Engineer: The target is an HPt domain-containing protein from Bacteroidota, possibly just one domain of it: MESTYKHIDLTYVTEIADGNNDLIRELVTIFKSQVIEYRAEFYLHLNNENWESLGALAHKAKSSVAVMGIKILAADLKRLELLAREAKDISVYPEIVKSFDIITNEAVVELDDYVSKLD

The starting nanobody, numbered sequentially along the chain: QVQLVESGGGLVQPGRSLRLSCAASGYLFRFLDIAWYRQAPGKQRELVASIDSDGDTKYADSVKGRFTISRDNGKNTVYLQMNSLKPEDTAVYYCNVELFGYWGQGTQVTVSS

The predicted pose of the binder on its target:
Amino acid sequence: MESTYKHIDLTYVTEIADGNNDLIRELVTIFKSQVIEYRAEFYLHLNNENWESLGALAHKAKSSVAVMGIKILAADLKRLELLAREAKDISVYPEIVKSFDIITNEAVVELDDYVSKLD
Amino acid sequence: QVQLVESGGGLVQPGRSLRLSCAASGYLFRFLDIAWYRQAPGKQRELVASIDSDGDTKYADSVKGRFTISRDNGKNTVYLQMNSLKPEDTAVYYCNVELFGYWGQGTQVTVSS
């Protein structure tokens, strides 16, 4: 019985890579670097109440997690992007950012496992 | 690796138009933000126009009103319509996937009488 990952779905990554495992490793490395940077920036924008920057960051992060098939985060980040443009429902922003923090940490563990099994 | 193929460059006279195309290999095109940059000899690469996955656009001040960026997700292609070309628009034009830092090989645009 083959296990499935809780968060990631690498359908899109494997389609792009088309058998090139080095490209998969490269894309995972880029993602890992991006999420570290995004976490720091998310908390900075929350602390400074910079909603325009928060929304712009949510847009970029949405693309990153969507490539890795993390659908729940992609949906939450789209919602954050739209809400932050109008500064609506500000009380939910920390919840979404915390979810991004937790889920991307778990997703990186899954990605490392996937990459460790590549030839 | 993901490849971006620019086309449509050439030599044109001032006041004429060109349409650049950027075709991306791979299936993920519709989720990506795409930008056009240009680089004249001896100068830094500069942003010309961008279009995000939702269709929102941004333009450099020097090209507003003359250039239009658009995307056709069915053809996995982004276009740059360049009208009223000036000699100052002479450069190599590159398309770029900002999320991954991937660049095409570039297409030369030369605006000269």

Analyst: All structures and binding outcomes here come from computation, not measurement.

Engineer: What does D33F/D54A do to the binder's predicted affinity?

Analyst: Lowers it. The mutations remove two negative charges, putting an aromatic ring in CDR1 and a small alanine in CDR2. Neither the starting design nor this one settles into a reliable pose, so contacts cannot explain the drop. The starting sequence remains the working design.

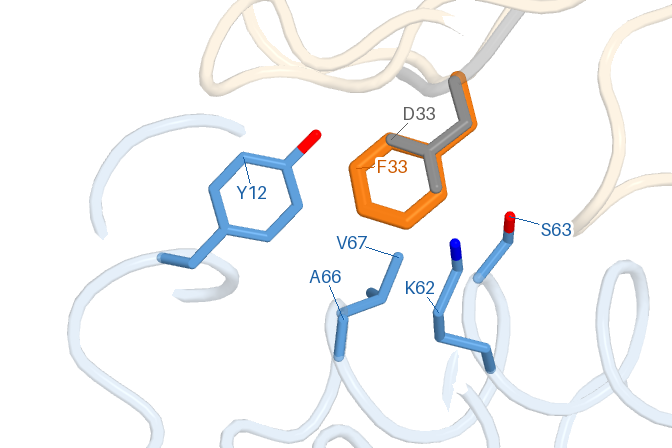
D33F, with the old binder laid onto the new pose near target Tyr12, Lys62 and Ser63; close-ups show old side chains in gray, new ones in orange and target residues in blue. Throughout, dashed lines are the polar contacts of just the one model drawn; the text goes by what most predictions agree on, which may be fewer bonds.

Engineer: In what direction, if any, would D52T/D54T move binding?

Analyst: Downward, by prediction. Two CDR2 aspartates become neutral threonines, and the placement on the target stays uncertain. Both paired designs remove Asp54, but neither tests it alone, so the loss cannot be pinned on it. The pair is dropped.

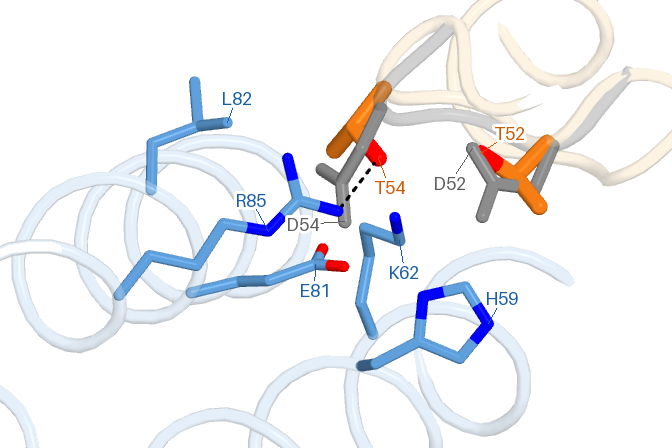
D52T/D54T, with the old binder laid onto the new pose near target His59, Lys62, Glu81 and Arg85.

Engineer: Does the S53R variant lose affinity?

Analyst: Yes, it is predicted to. A small CDR2 serine gives way to a long, positive arginine. With no trustworthy pose before or after, I cannot say whether size or charge is responsible. Ser53 stays.

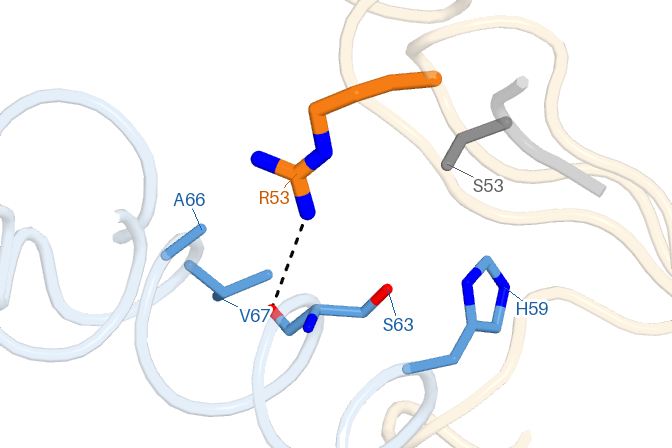
S53R beside target His59, Ser63, Ala66 and Val67.

Engineer: With L99N, would you call the result a stronger or weaker binder?

Analyst: Weaker, in the model. This CDR3 position trades a hydrophobic side chain for a polar amide of similar size. Losing nonpolar surface could be the cost, though the pose is still too uncertain to show it. Leu99 is kept.

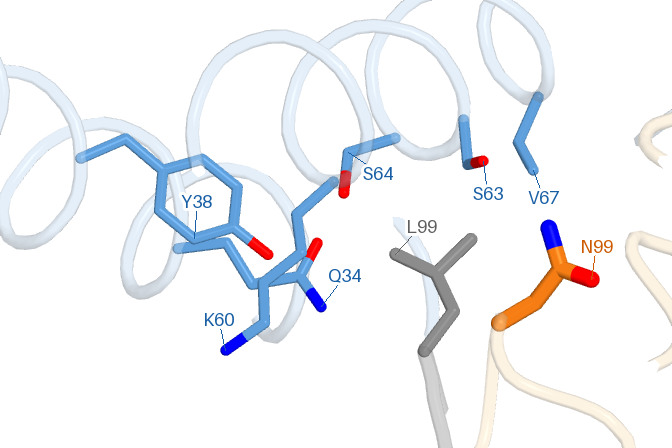
L99N among target Gln34, Ser63, Ser64 and Val67.

Engineer: Is F31Y worth pursuing for binding?

Analyst: Yes, it is predicted to bind better. Adding a hydroxyl to this CDR1 ring gives the first credible pose, with the binder's Tyr31 resting against target Tyr12 and Ala66. Tyrosine keeps the aromatic surface while offering a tip more comfortable near water or polar groups, which may suit this spot. This becomes the working design.

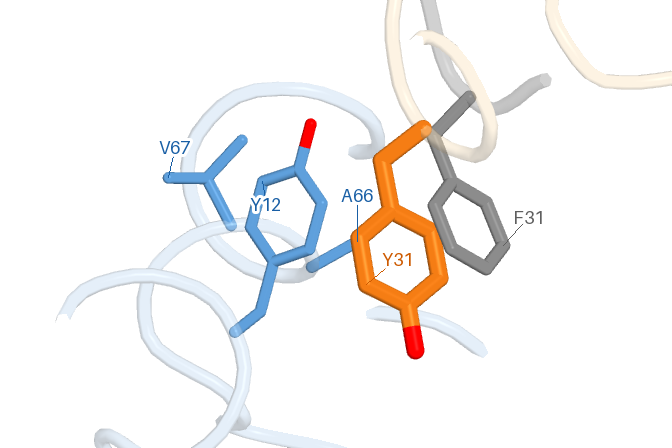
F31Y with target Tyr12, Ala66 and Val67.

Engineer: What does Y27I/L99K do to affinity?

Analyst: Lowers it, according to the prediction, and the pose becomes unreliable again. In the working design, CDR1's Tyr27 only grazes target Ile16, while Leu99 lies against target Ser63 and Ser64 and makes a backbone hydrogen bond to Gln34. A charged lysine may be hard to accommodate there, which would fit the asparagine result, but the isoleucine could also contribute. Neither is adopted.

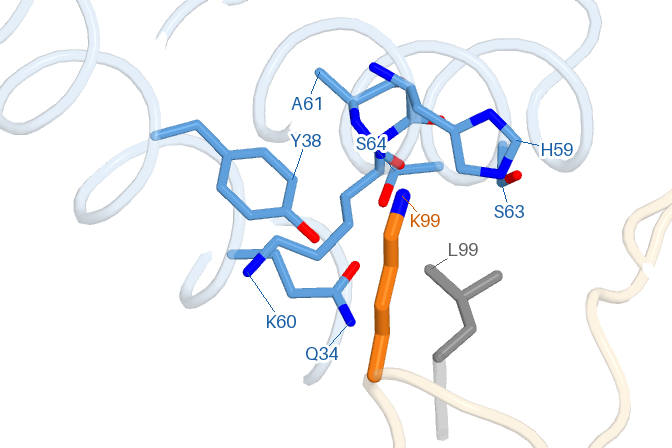
L99K, with the variant laid onto the earlier pose near target Gln34, Lys60, Ser63 and Ser64.

Engineer: Which way, if any, would F29L move binding?

Analyst: Upward, in the model. Phe29 in CDR1 only brushes target Tyr12, and the smaller leucine has no lasting contact, but the pose shifts. The binder's Leu28 exchanges its backbone hydrogen bond to target Tyr12 for a backbone-to-backbone one with Ile16. Its Tyr31 leaves target Ala66 to pack against and hydrogen-bond with Glu15, and its Asp33 loses a hydrogen bond to target His59. The benefit seems indirect, perhaps because a smaller residue lets the loop seat differently. F29L joins the working design.

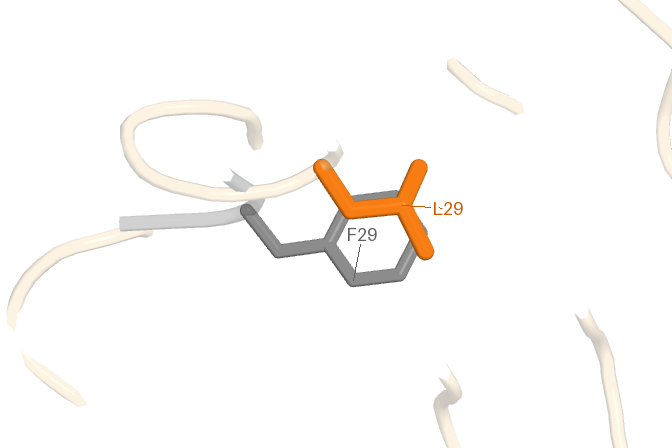
F29L, with no target residue close enough to be drawn.

Engineer: Does D52T on its own lose affinity?

Analyst: No, predicted affinity is preserved. Neutral threonine gives up the salt bridge from Asp52 to target Lys62, and the binder's Lys58 loses its bridge to target Glu81. Meanwhile the binder's Tyr27 gains packing with target Leu23, and its Leu99 with target Ser63. Either these offset the losses or the salt bridges contribute little. The working design keeps Asp52.

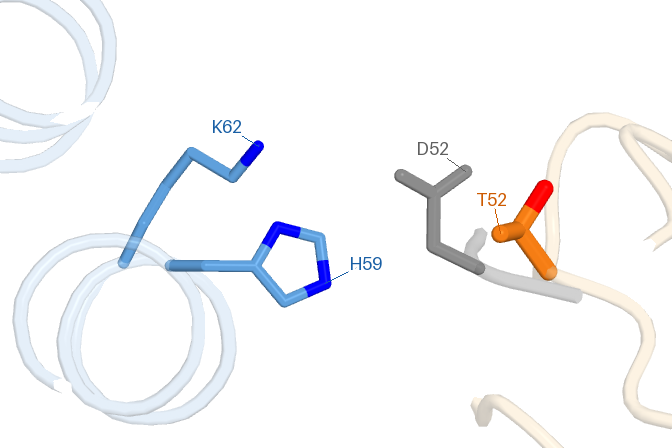
D52T near target His59 and Lys62.

Engineer: Would Y27H make a stronger or weaker binder?

Analyst: Neither; the prediction is comparable to before. Tyr27 lightly touches target Ile16 and Leu23, whereas the smaller, more polar histidine packs against Glu15 and hydrogen-bonds to it. The pose shifts, so the binder's Tyr31 gives up Glu15 for target Ala66 and Val67, and its Leu28 backbone switches from target Ile16 back to Tyr12. It looks like an even exchange of contacts, and Tyr27 stays.

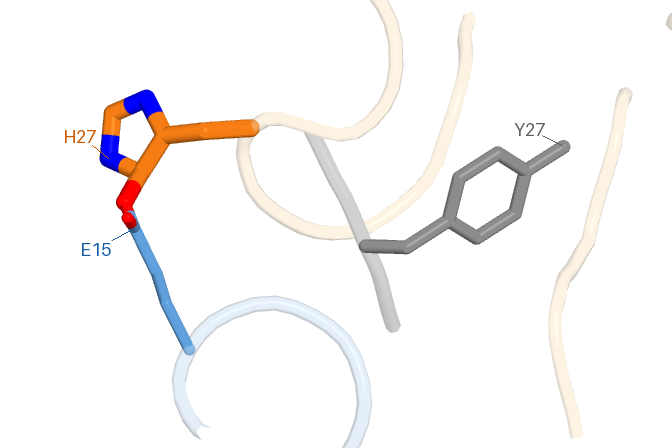
Y27H and target Glu15, with the old binder laid onto the new pose.

Engineer: Is L28R worth pursuing?

Analyst: Yes, its modelled binding is better. Leu28 in CDR1 engages the target through its backbone hydrogen bond with Ile16. Arginine keeps that bond and adds side-chain packing against target Glu15 and Asp18. Both are acidic, so a long, positive side chain is a plausible match, although no salt bridge appears. The working design takes on L28R.

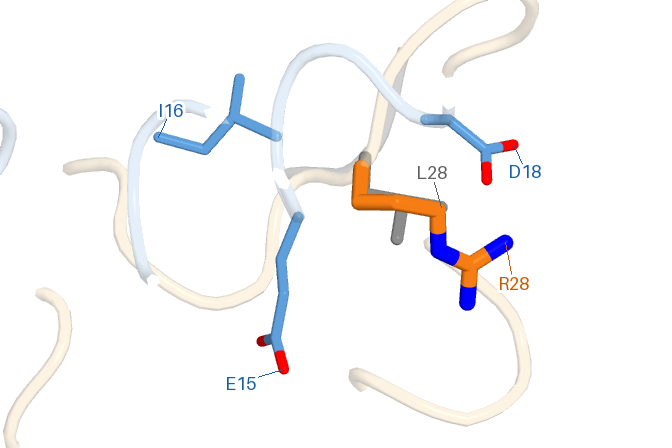
L28R alongside target Glu15, Ile16 and Asp18.

Engineer: What does G26W do to affinity?

Analyst: Lowers it, by prediction. At the start of CDR1, tryptophan only skims target Ala17 and Leu23, just as glycine does. The binder's Tyr27 gains packing with target Leu23, and its Phe100 with target Val67, so the contacts do not explain the decline. The loop may need glycine's backbone freedom, and Gly26 is retained.

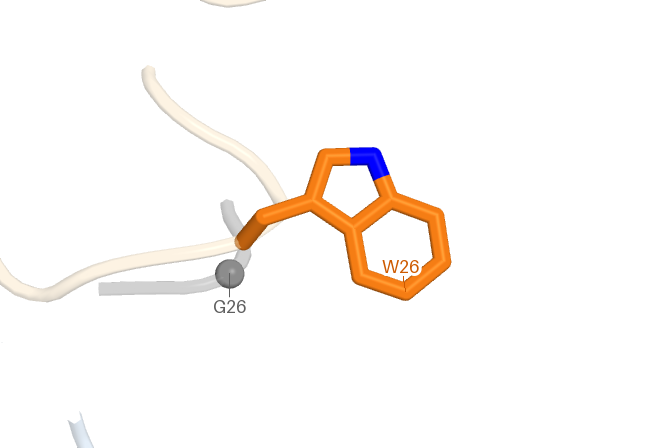
G26W, with no target residue within drawing range.

Engineer: In what direction, if any, would K58S move binding?

Analyst: None; predicted binding stays put. Lys58 in CDR2 sits close to another positive charge, target Arg85, and the short, neutral serine makes no steady contact. Removing that apparent repulsion brings no gain, perhaps because water screens it or because lysine can also pair with target Glu81. The working design is unchanged.

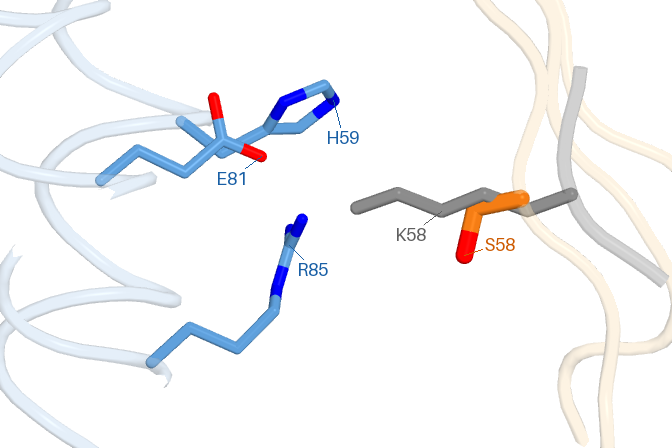
K58S near target His59, Glu81 and Arg85.

Engineer: Does Y31E/F100Y lose affinity?

Analyst: Yes, and the predicted loss is large. Tyr31 packs against target Tyr12, Glu15 and Ile16 and hydrogen-bonds to Glu15; glutamate keeps only the Tyr12 contact. In CDR3, Phe100 lies on target Ile16 and Leu27, while tyrosine lies on Leu27 and Ile30. The binder's Arg28 also loses its packing with target Asp18, and its Leu32 with target Ile16.

New contacts from the binder's Asp33 and Asp52 to target His59, and a salt bridge from its Asp54 to target Lys62, do not compensate. An acid near Glu15 and a hydroxyl on a hydrophobic patch are both plausible costs, but this design cannot separate them. Both mutations are dropped.

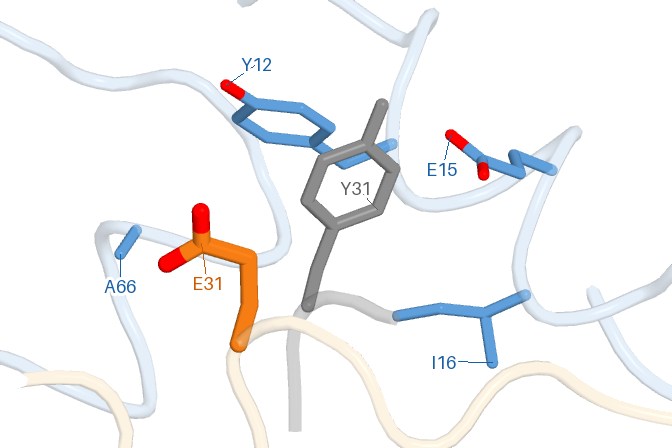
Y31E with target Tyr12, Glu15, Ile16 and Ala66.

Engineer: With Y31H/L32Y, is the binder stronger or weaker?

Analyst: Much weaker, in the model, with no dependable pose left. The change replaces two CDR1 neighbors that both pack on target Ile16. Histidine may be too short to reproduce Tyr31's contacts with target Tyr12 and Glu15, and tyrosine may be too bulky for Leu32's place. Either or both could be responsible, so Tyr31 and Leu32 stay.

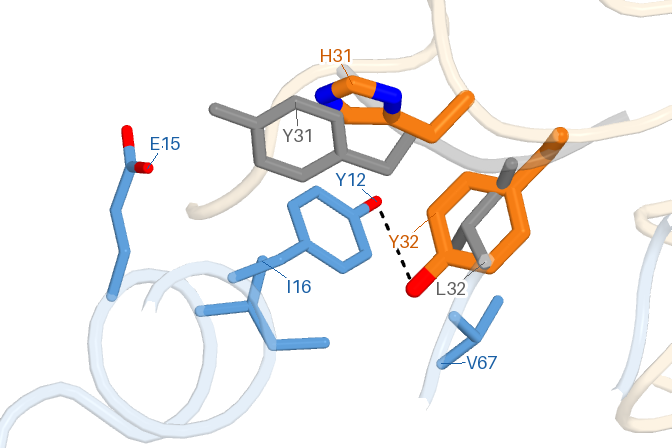
Y31H/L32Y near target Tyr12, Glu15, Ile16 and Val67.

Engineer: Is I34V/F100M worth pursuing for binding?

Analyst: Yes, it is expected to bind better. Position 34, at the end of CDR1, has no steady target contact as isoleucine or as the smaller valine. Position 100 moves from target Ile16 and Leu27 to Leu23 and Leu27, while the binder's Leu99 loses its backbone hydrogen bond to target Gln34. Flexible, nonpolar methionine may fit the two leucines better than a rigid ring, but valine could also help by adjusting the binder's internal packing. Both enter the working design.

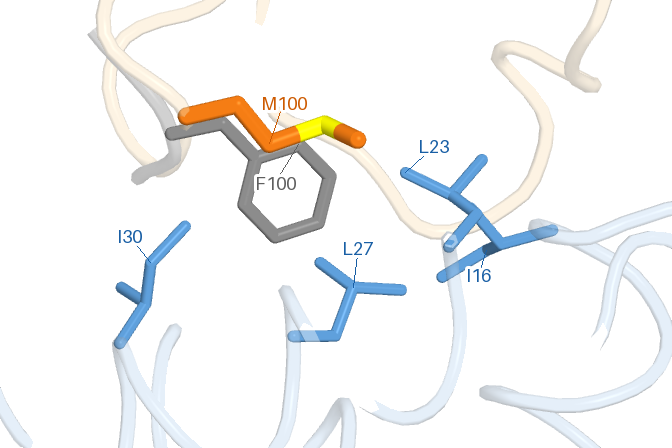
F100M among target Ile16, Leu23, Leu27 and Ile30.

Engineer: What does D56G do to affinity?

Analyst: Nothing meaningful; predicted affinity holds steady. Neither aspartate nor glycine at this CDR2 position has a persistent contact with the target. A salt bridge appears elsewhere, between the binder's Arg30 and target Glu15, without a net benefit. Asp56 remains.

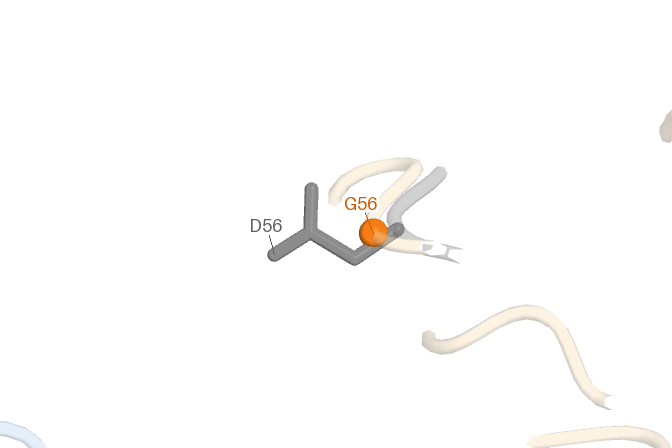
D56G, with no target residue near enough to show.

Engineer: Which design is best overall?

Analyst: The working design carrying L28R/F29L/Y31 from F31Y, together with I34V/F100M. It is predicted to bind far better than the start, and its modelled interface is confident.

Its sequence is: QVQLVESGGGLVQPGRSLRLSCAASGYRLRYLDVAWYRQAPGKQRELVASIDSDGDTKYADSVKGRFTISRDNGKNTVYLQMNSLKPEDTAVYYCNVELMGYWGQGTQVTVSS

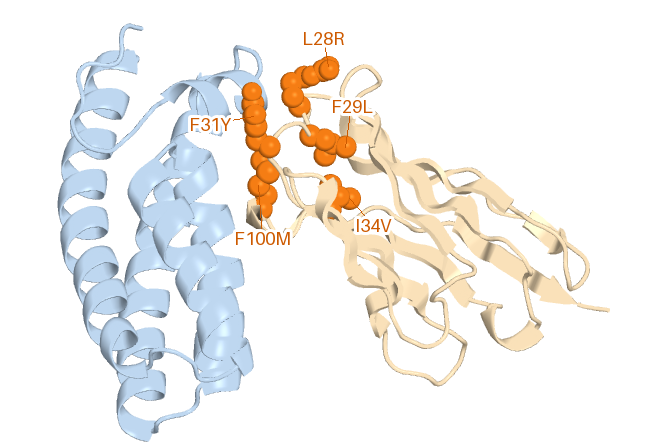
The whole final complex, with the target in pale blue, the binder in pale orange and side chains that differ from the start as orange spheres.

Engineer: What does this target want from a binder?

Analyst: The predictions favor an interface carried by CDR1 and CDR3, centered on the target's helical surface around Ile16. In CDR1, they favor tyrosine at 31, covering target Tyr12, Glu15 and Ile16 and hydrogen-bonding to Glu15. At 28 they favor a long, positive arginine along target Glu15 and Asp18, with its backbone bonded to Ile16. Leucine is preferred to phenylalanine at 29, apparently for how the loop sits. In support, the binder's Leu32 packs on target Ile16, its Tyr27 packs on target Leu23, and its Asp33 hydrogen-bonds to target Ser63.

In CDR3, they favor nonpolar side chains: leucine at 99 against target Ser64 and Val67, and methionine at 100 against target Leu23 and Leu27, the latter tested only together with Val34.

They argue against tryptophan at 26, arginine at 53 and polar replacements at 99. Replacing Tyr31 also looks risky, though that evidence comes from paired mutations. Removing single CDR2 charges at 52, 56 or 58 makes little predicted difference, and an extra salt bridge seems a poor substitute for the packing around target Ile16.